A tryptophan, set in a loop just ahead of an isoleucine and a phenylalanine, was the most distinctive residue of this site on a PRC-barrel domain containing protein from Streptomyces. The starting binder was a helical minibinder of 65 residues. All structures and binding effects here were predicted from computer models of the interface, and none was measured.

Target sequence: MADDLWSYSPTCGHRSGMDLAGWSVMATDGFVGRVDEHSEEAGDAHLVLDAGAWIFGRLLIPASAVVRCEPEERTIRLGLSRGQVEDAPQHLTETDRADRQYREDVAAYFVAAARARRSAAS

Starting binder: SRRALERMFEARLRRMSPKQRRLFVIFVRSNSREYIVRRVMEKLGFSRSEAEEMVDILYEYVRRQ

The predicted pose of the binder on its target:
Amino acid sequence: MADDLWSYSPTCGHRSGMDLAGWSVMATDGFVGRVDEHSEEAGDAHLVLDAGAWIFGRLLIPASAVVRCEPEERTIRLGLSRGQVEDAPQHLTETDRADRQYREDVAAYFVAAARARRSAAS
Amino acid sequence: SRRALERMFEARLRRMSPKQRRLFVIFVRSNSREYIVRRVMEKLGFSRSEAEEMVDILYEYVRRQ
């Protein structure tokens, strides 16, 4: 389950080699920012979200949160609300976002969000 | 102007939740001045001069927290 967190869904439309930098990121209920950086490394696929003015921390979004890639609109659609994205753990320092503790916090947050969605839908 | 920047920051502070304010204070306290200036330039679209002036305002606020 945790290993699936850091992988794009096979049905979201992501293809290896896409350059997602600068693409718009849409939550279920609106725009949340743009892709700052991204990785498709196996077992570690993710986006770094630039969430707009006055949000100075970096937001790491695991690839499994991506529901759809829309190349013609240069848009990533997430399976999360804006509130859920805004509540995600931020990395607040210049230091490397590969910090193990930060990655564990992100993983715990997004696993919990996914479980809550499954429970509500059942 | 310095007053315009102060008004902008005060307006934003009023819209921040307590959690957002805590994260903001930590961000300012945890990073070099140069990094904070660069992030202000990037996020707010400021010139270097405007960003440095804003960062002075941010430090004044944070020191009172």

In the starting model, binder helix 1 lay against the target's Trp54, and helices 2 and 3 surrounded the target's Phe56. The binder also reached Asp50 on a target strand and a second target loop carrying Leu92, Thr93 and Glu94. Each design mutated the current lead, initially this starting binder.

## Design 1: Along helix 3

The predicted affinity of Y35A/R39I/K43R came out far behind the current lead's. Binder Tyr35 had rested on target Glu94, Arg39 had hydrogen-bonded to the target's Phe56 backbone, and Lys43 had paired with target Asp50. The variant had no reliable pose. Losing an aromatic ring and a hydrogen-bond donor may have hurt, but the three effects could not be separated.

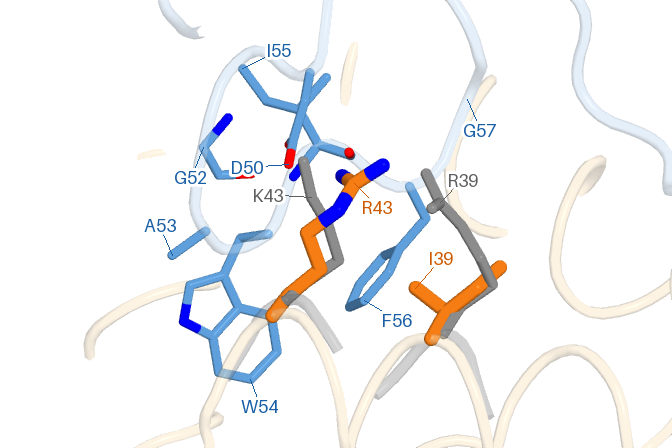
K43R and R39I overlaid on the earlier pose near target Asp50 and Phe56, with old side chains gray, new ones orange and target residues blue. Here and below, any dashes link polar atoms that lie close in one sampled model; the text counts only contacts that most of the models share.

## Design 2: Positions 35, 43 and 44

Y35L/K43Y/L44M was flagged for a possible large loss of affinity, and the model could not place it with confidence. Binder Leu44 had touched target Ala53 and Trp54, and methionine kept that position hydrophobic. Tyrosine, however, could not replace Lys43's salt bridge to target Asp50, which was one plausible cause.

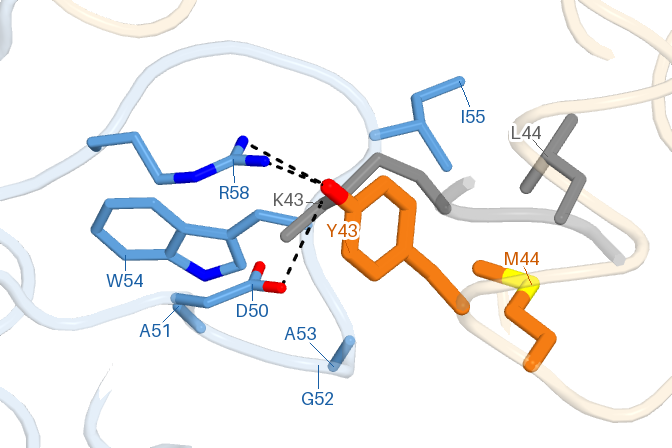
K43Y and L44M beside target Asp50, Ala53 and Trp54.

## Design 3: Positions 27, 40 and 43

F27L/V40F/K43M seemed unfavorable to predicted binding. All three original binder residues had contacted target Phe56, and no dependable pose remained. A smaller residue at 27, a bulkier one at 40 and the missing charge at 43 were all possible contributors.

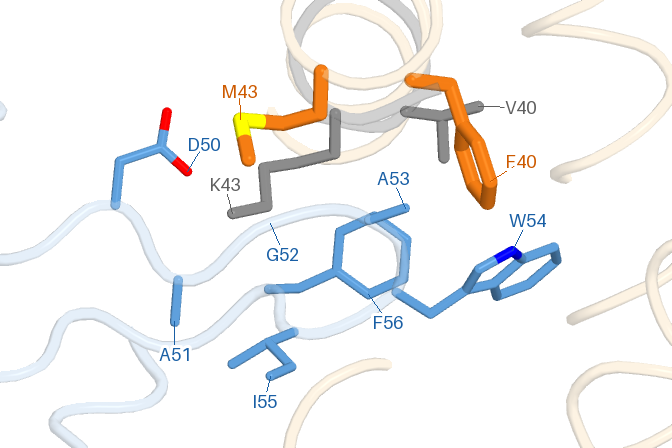
K43M and V40F overlaid on the earlier pose near target Asp50, Ile55 and Phe56.

## Design 4: Position 40

Once V40D was made, the modelled interaction was severely undermined. Binder Val40 had sat against the ring of target Phe56, and this mutation alone left the pose uncertain. A carboxylate there would probably have had to shed water with no partner to compensate.

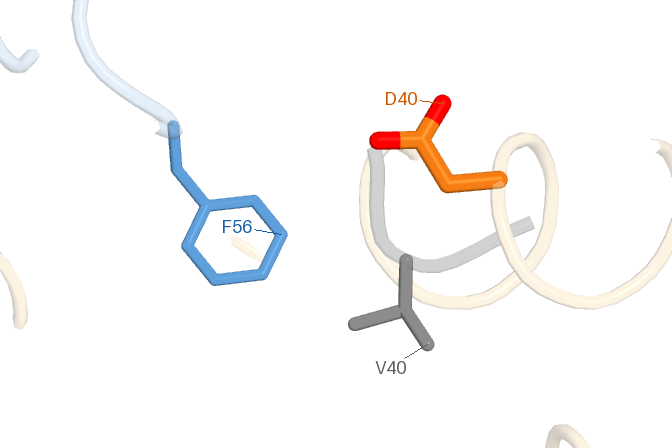
V40D overlaid on the earlier pose beside target Phe56.

## Design 5: Positions 9, 31 and 35

With F9G/N31P/Y35A in place, predicted binding was far weaker than for the current lead, with no convincing pose. Binder Phe9 had leaned on target Trp54, while Asn31, in a binder loop, had hydrogen-bonded to the backbone of target Leu92 and Glu94. Proline could not donate such bonds, and glycine and alanine each removed a ring, so both target loops probably lost support.

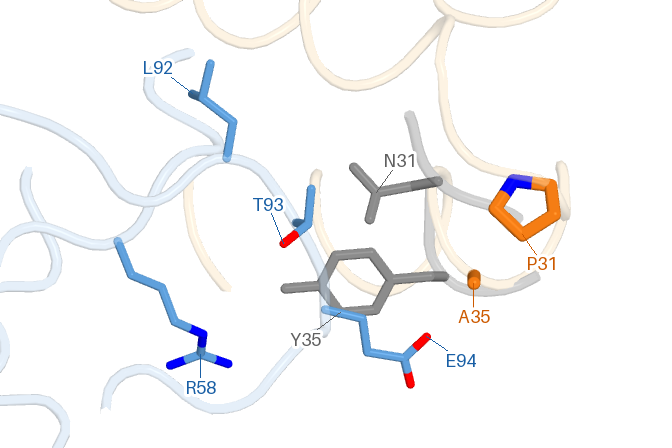
N31P and Y35A overlaid on the earlier pose near target Leu92, Thr93 and Glu94.

## Design 6: Position 12

The computed affinity of R12E came out ahead, making it the current lead. This helix 1 position touched target Trp54 as either arginine or glutamate. Elsewhere, binder Met16 and Leu23 gained contact with target Phe56, and Leu23 with target Gln90, while binder Met8 left Trp54 and Arg39 left Phe56. Glutamate formed no salt bridge to the target, so the benefit may have come from this resettling.

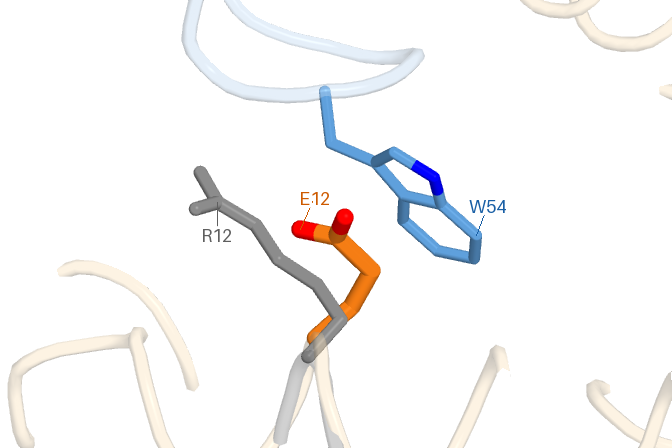
R12E beside target Trp54, with the old binder overlaid on the new pose.

## Design 7: Positions 15, 42 and 43

R15A/E42K/K43R was flagged for a possible affinity gain, and all three mutations were carried forward. Binder Glu42 had made no lasting target contact, whereas Lys42 formed salt bridges with target Asp36 and Asp50. Binder Arg39 also picked up Asp50. Arg43 kept the lysine's bonds to Asp50 and the target's Trp54 backbone, and position 15 stayed clear of the target. Better charge matching was the likeliest explanation, though no mutation was tested alone.

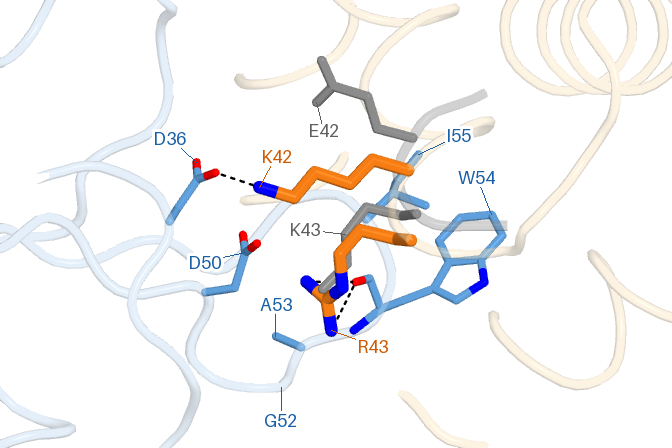
K43R and E42K near target Asp36, Asp50 and Trp54.

## Design 8: Positions 12, 42 and 43

E12R/K42E/R43K seemed to work against binding in the model. It restored three starting residues while keeping Ala15. Binder position 12 still touched target Trp54, but Glu42 gave up both salt bridges, and Lys43 held target Asp50 without the hydrogen bond to Trp54's backbone. This suggested that Ala15 alone did not account for the lead's advantage.

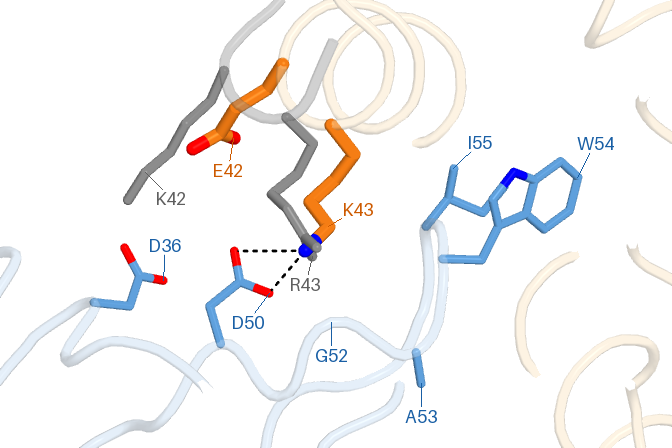
R43K and K42E near target Asp36, Asp50 and Trp54.

## Design 9: Positions 20, 24 and 43

Once Q20R/F24H/R43M was introduced, the predicted interaction was badly weakened. Binder Met43 still touched target Asp50 and Ile55 but made neither the salt bridge nor the backbone hydrogen bond. In helix 2, His24 kept the phenylalanine's contact with target Phe56 but lost Trp54, as did binder Leu58. Position 20 only grazed the target either way. Polar anchoring and tryptophan coverage thinned together, and either could have mattered.

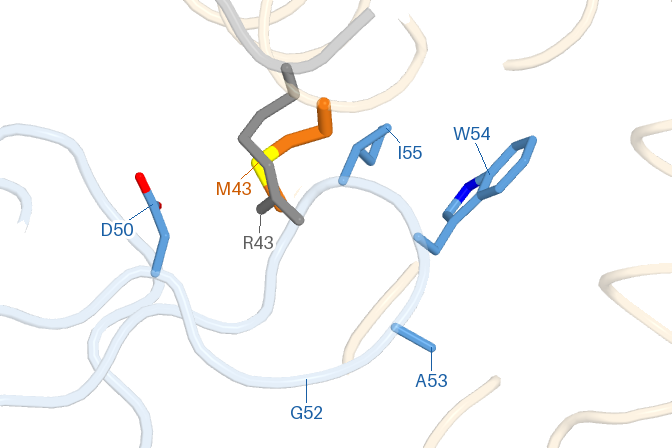
R43M beside target Asp50, Trp54 and Ile55.

## Design 10: Position 54

With M54L in place, predicted binding was about the same, and the current lead kept its methionine. Both side chains reached from binder helix 4 to the target's Trp54, so either hydrophobic shape apparently served.

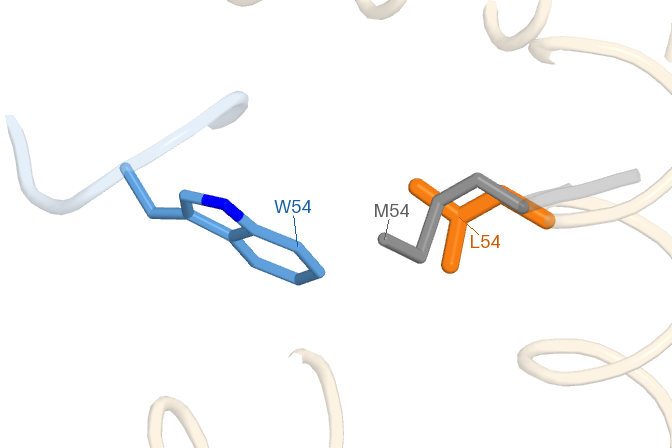
Binder mutation M54L beside target Trp54.

## Design 11: Position 39

The modelled affinity of R39N fell behind the current lead's. Binder Arg39 had paired with target Asp50 and hydrogen-bonded to the target's Ile55 backbone, despite lying near the like-charged target Arg58. The shorter, neutral asparagine merely brushed Ile55, and binder Leu23 lost target Phe56. New hydrogen bonds from binder Arg43 to the backbone of target Phe56 and Gly57 apparently did not compensate. Arginine's reach and charge seemed worth the nearby repulsion.

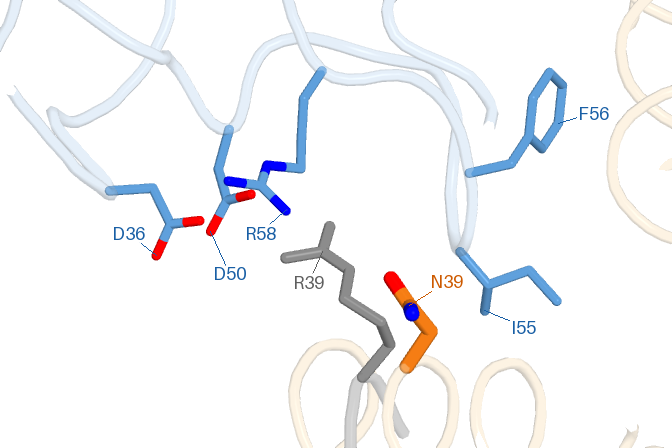
R39N near target Asp50, Ile55 and Arg58.

## Design 12: Positions 12, 39 and 43

E12M/R39W/R43I was flagged for a possible steep drop in affinity, and its pose was unresolved. Besides changing a binder contact with target Trp54, it replaced both arginines that paired with target Asp50. Hydrophobic side chains probably made poor neighbors for that carboxylate.

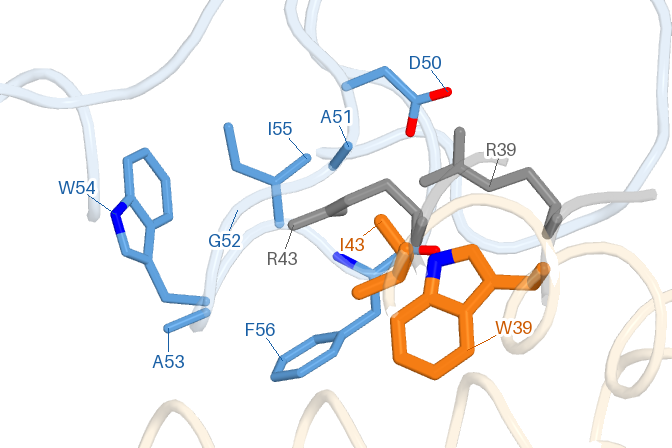
R39W and R43I near target Asp50, Ile55 and Phe56.

## Design 13: Position 30

S30N seemed inconsequential for predicted binding and was not kept. At this spot in binder helix 2, serine and asparagine both only skimmed target Thr93, consistent with a peripheral position.

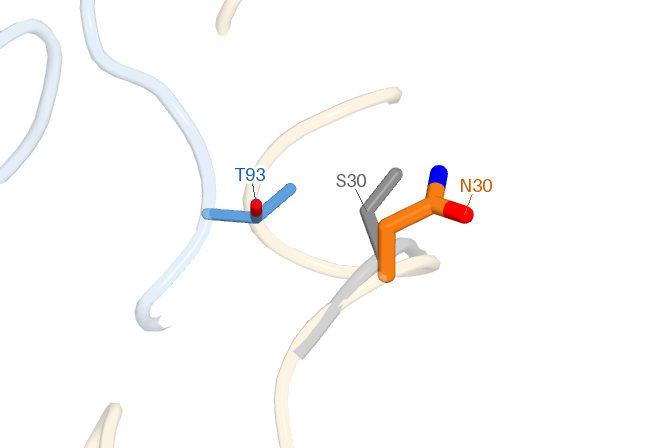
S30N beside target Thr93.

## Design 14: Along helix 2

Once Q20D/L23A/I26Y was made, the predicted interaction was strengthened, and this became the current lead. Binder Tyr26 kept the isoleucine's contact with target Leu92 and extended to Thr93. The smaller Ala23 still touched target Phe56 and Leu92 but released Gln90, which binder Asp20 only brushed. The broader ring may have covered this target loop better, although credit belonged to the set.

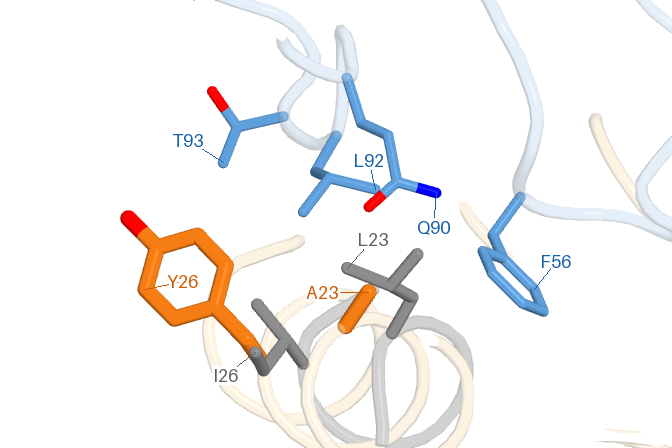
L23A and I26Y near target Phe56, Gln90, Leu92 and Thr93.

## Design 15: Positions 31, 35 and 43

With N31D/Y35R/R43W in place, binding was expected to be far weaker, and no trustworthy pose emerged. Aspartate lacked the donor amide of binder Asn31, which had bonded to the target backbone. Binder Tyr35 had hydrogen-bonded to target Arg58, where arginine risked repulsion, and tryptophan at 43 could not form a salt bridge with target Asp50. Any of these could have contributed.

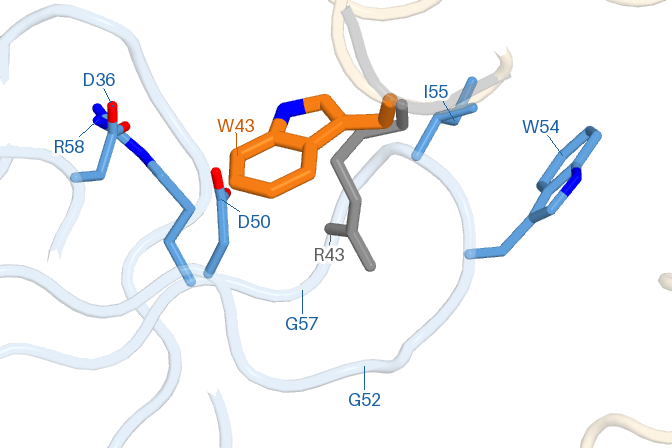
R43W overlaid on the earlier pose near target Asp50, Trp54 and Ile55.

## Design 16: Position 27

The predicted affinity of F27Y came out far behind the current lead's. Binder Phe27 had nestled against target Ile55 and Phe56, whereas tyrosine kept only Phe56. Binder Met16 also lost target Trp54, and binder Arg38 lost its salt bridge to target Glu94. The added hydroxyl probably fitted poorly in this nonpolar spot and shifted the binder.

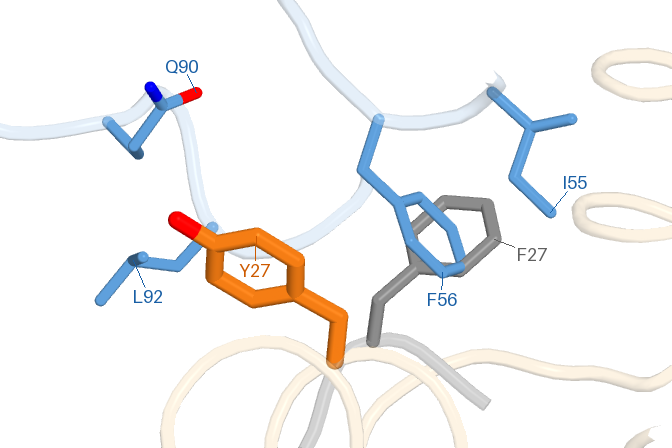
F27Y beside target Ile55, Phe56 and Leu92.

## The overall result

Design 14 was the best overall, combining R12E/R15A/Q20D/L23A/I26Y/E42K/K43R. Its predicted binding was far better than the starting binder's, and its interface was modelled with confidence.

Final binder: SRRALERMFEAELRAMSPKDRRAFVYFVRSNSREYIVRRVMKRLGFSRSEAEEMVDILYEYVRRQ

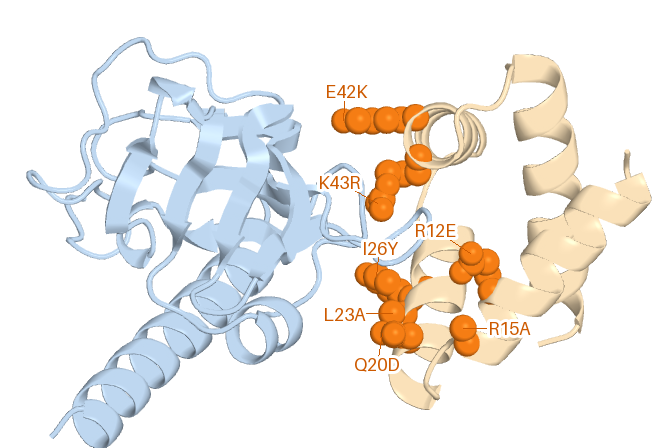
The final complex, with the target pale blue, the binder pale orange and side chains that differ from the start as orange spheres.

The predictions favored a hydrophobic cradle for target Trp54, Ile55 and Phe56, built from binder Phe9, Met16, Ala23, Phe24, Phe27, Val40, Leu44, Met54 and Leu58. Leucine served equally at binder position 54, and glutamate was preferred to arginine at 12. The clearest things to avoid were a negative charge at 40 and a hydroxyl on the ring at 27.

Facing target Asp36 and Asp50, the predictions favored long, positive side chains: binder Arg39, Lys42 and Arg43. Every design that put an uncharged residue at 39 or 43 fared worse, though only R39N was tested alone.

At the target loop from Leu92 to Glu94, the favored arrangement was binder Tyr26 for packing, Asn31 for backbone hydrogen bonds, Arg38 for a salt bridge, and Tyr35 resting on Glu94 while bonding to target Arg58. The evidence for positions 26, 31 and 35 came only from combined mutations, and position 38 was never varied.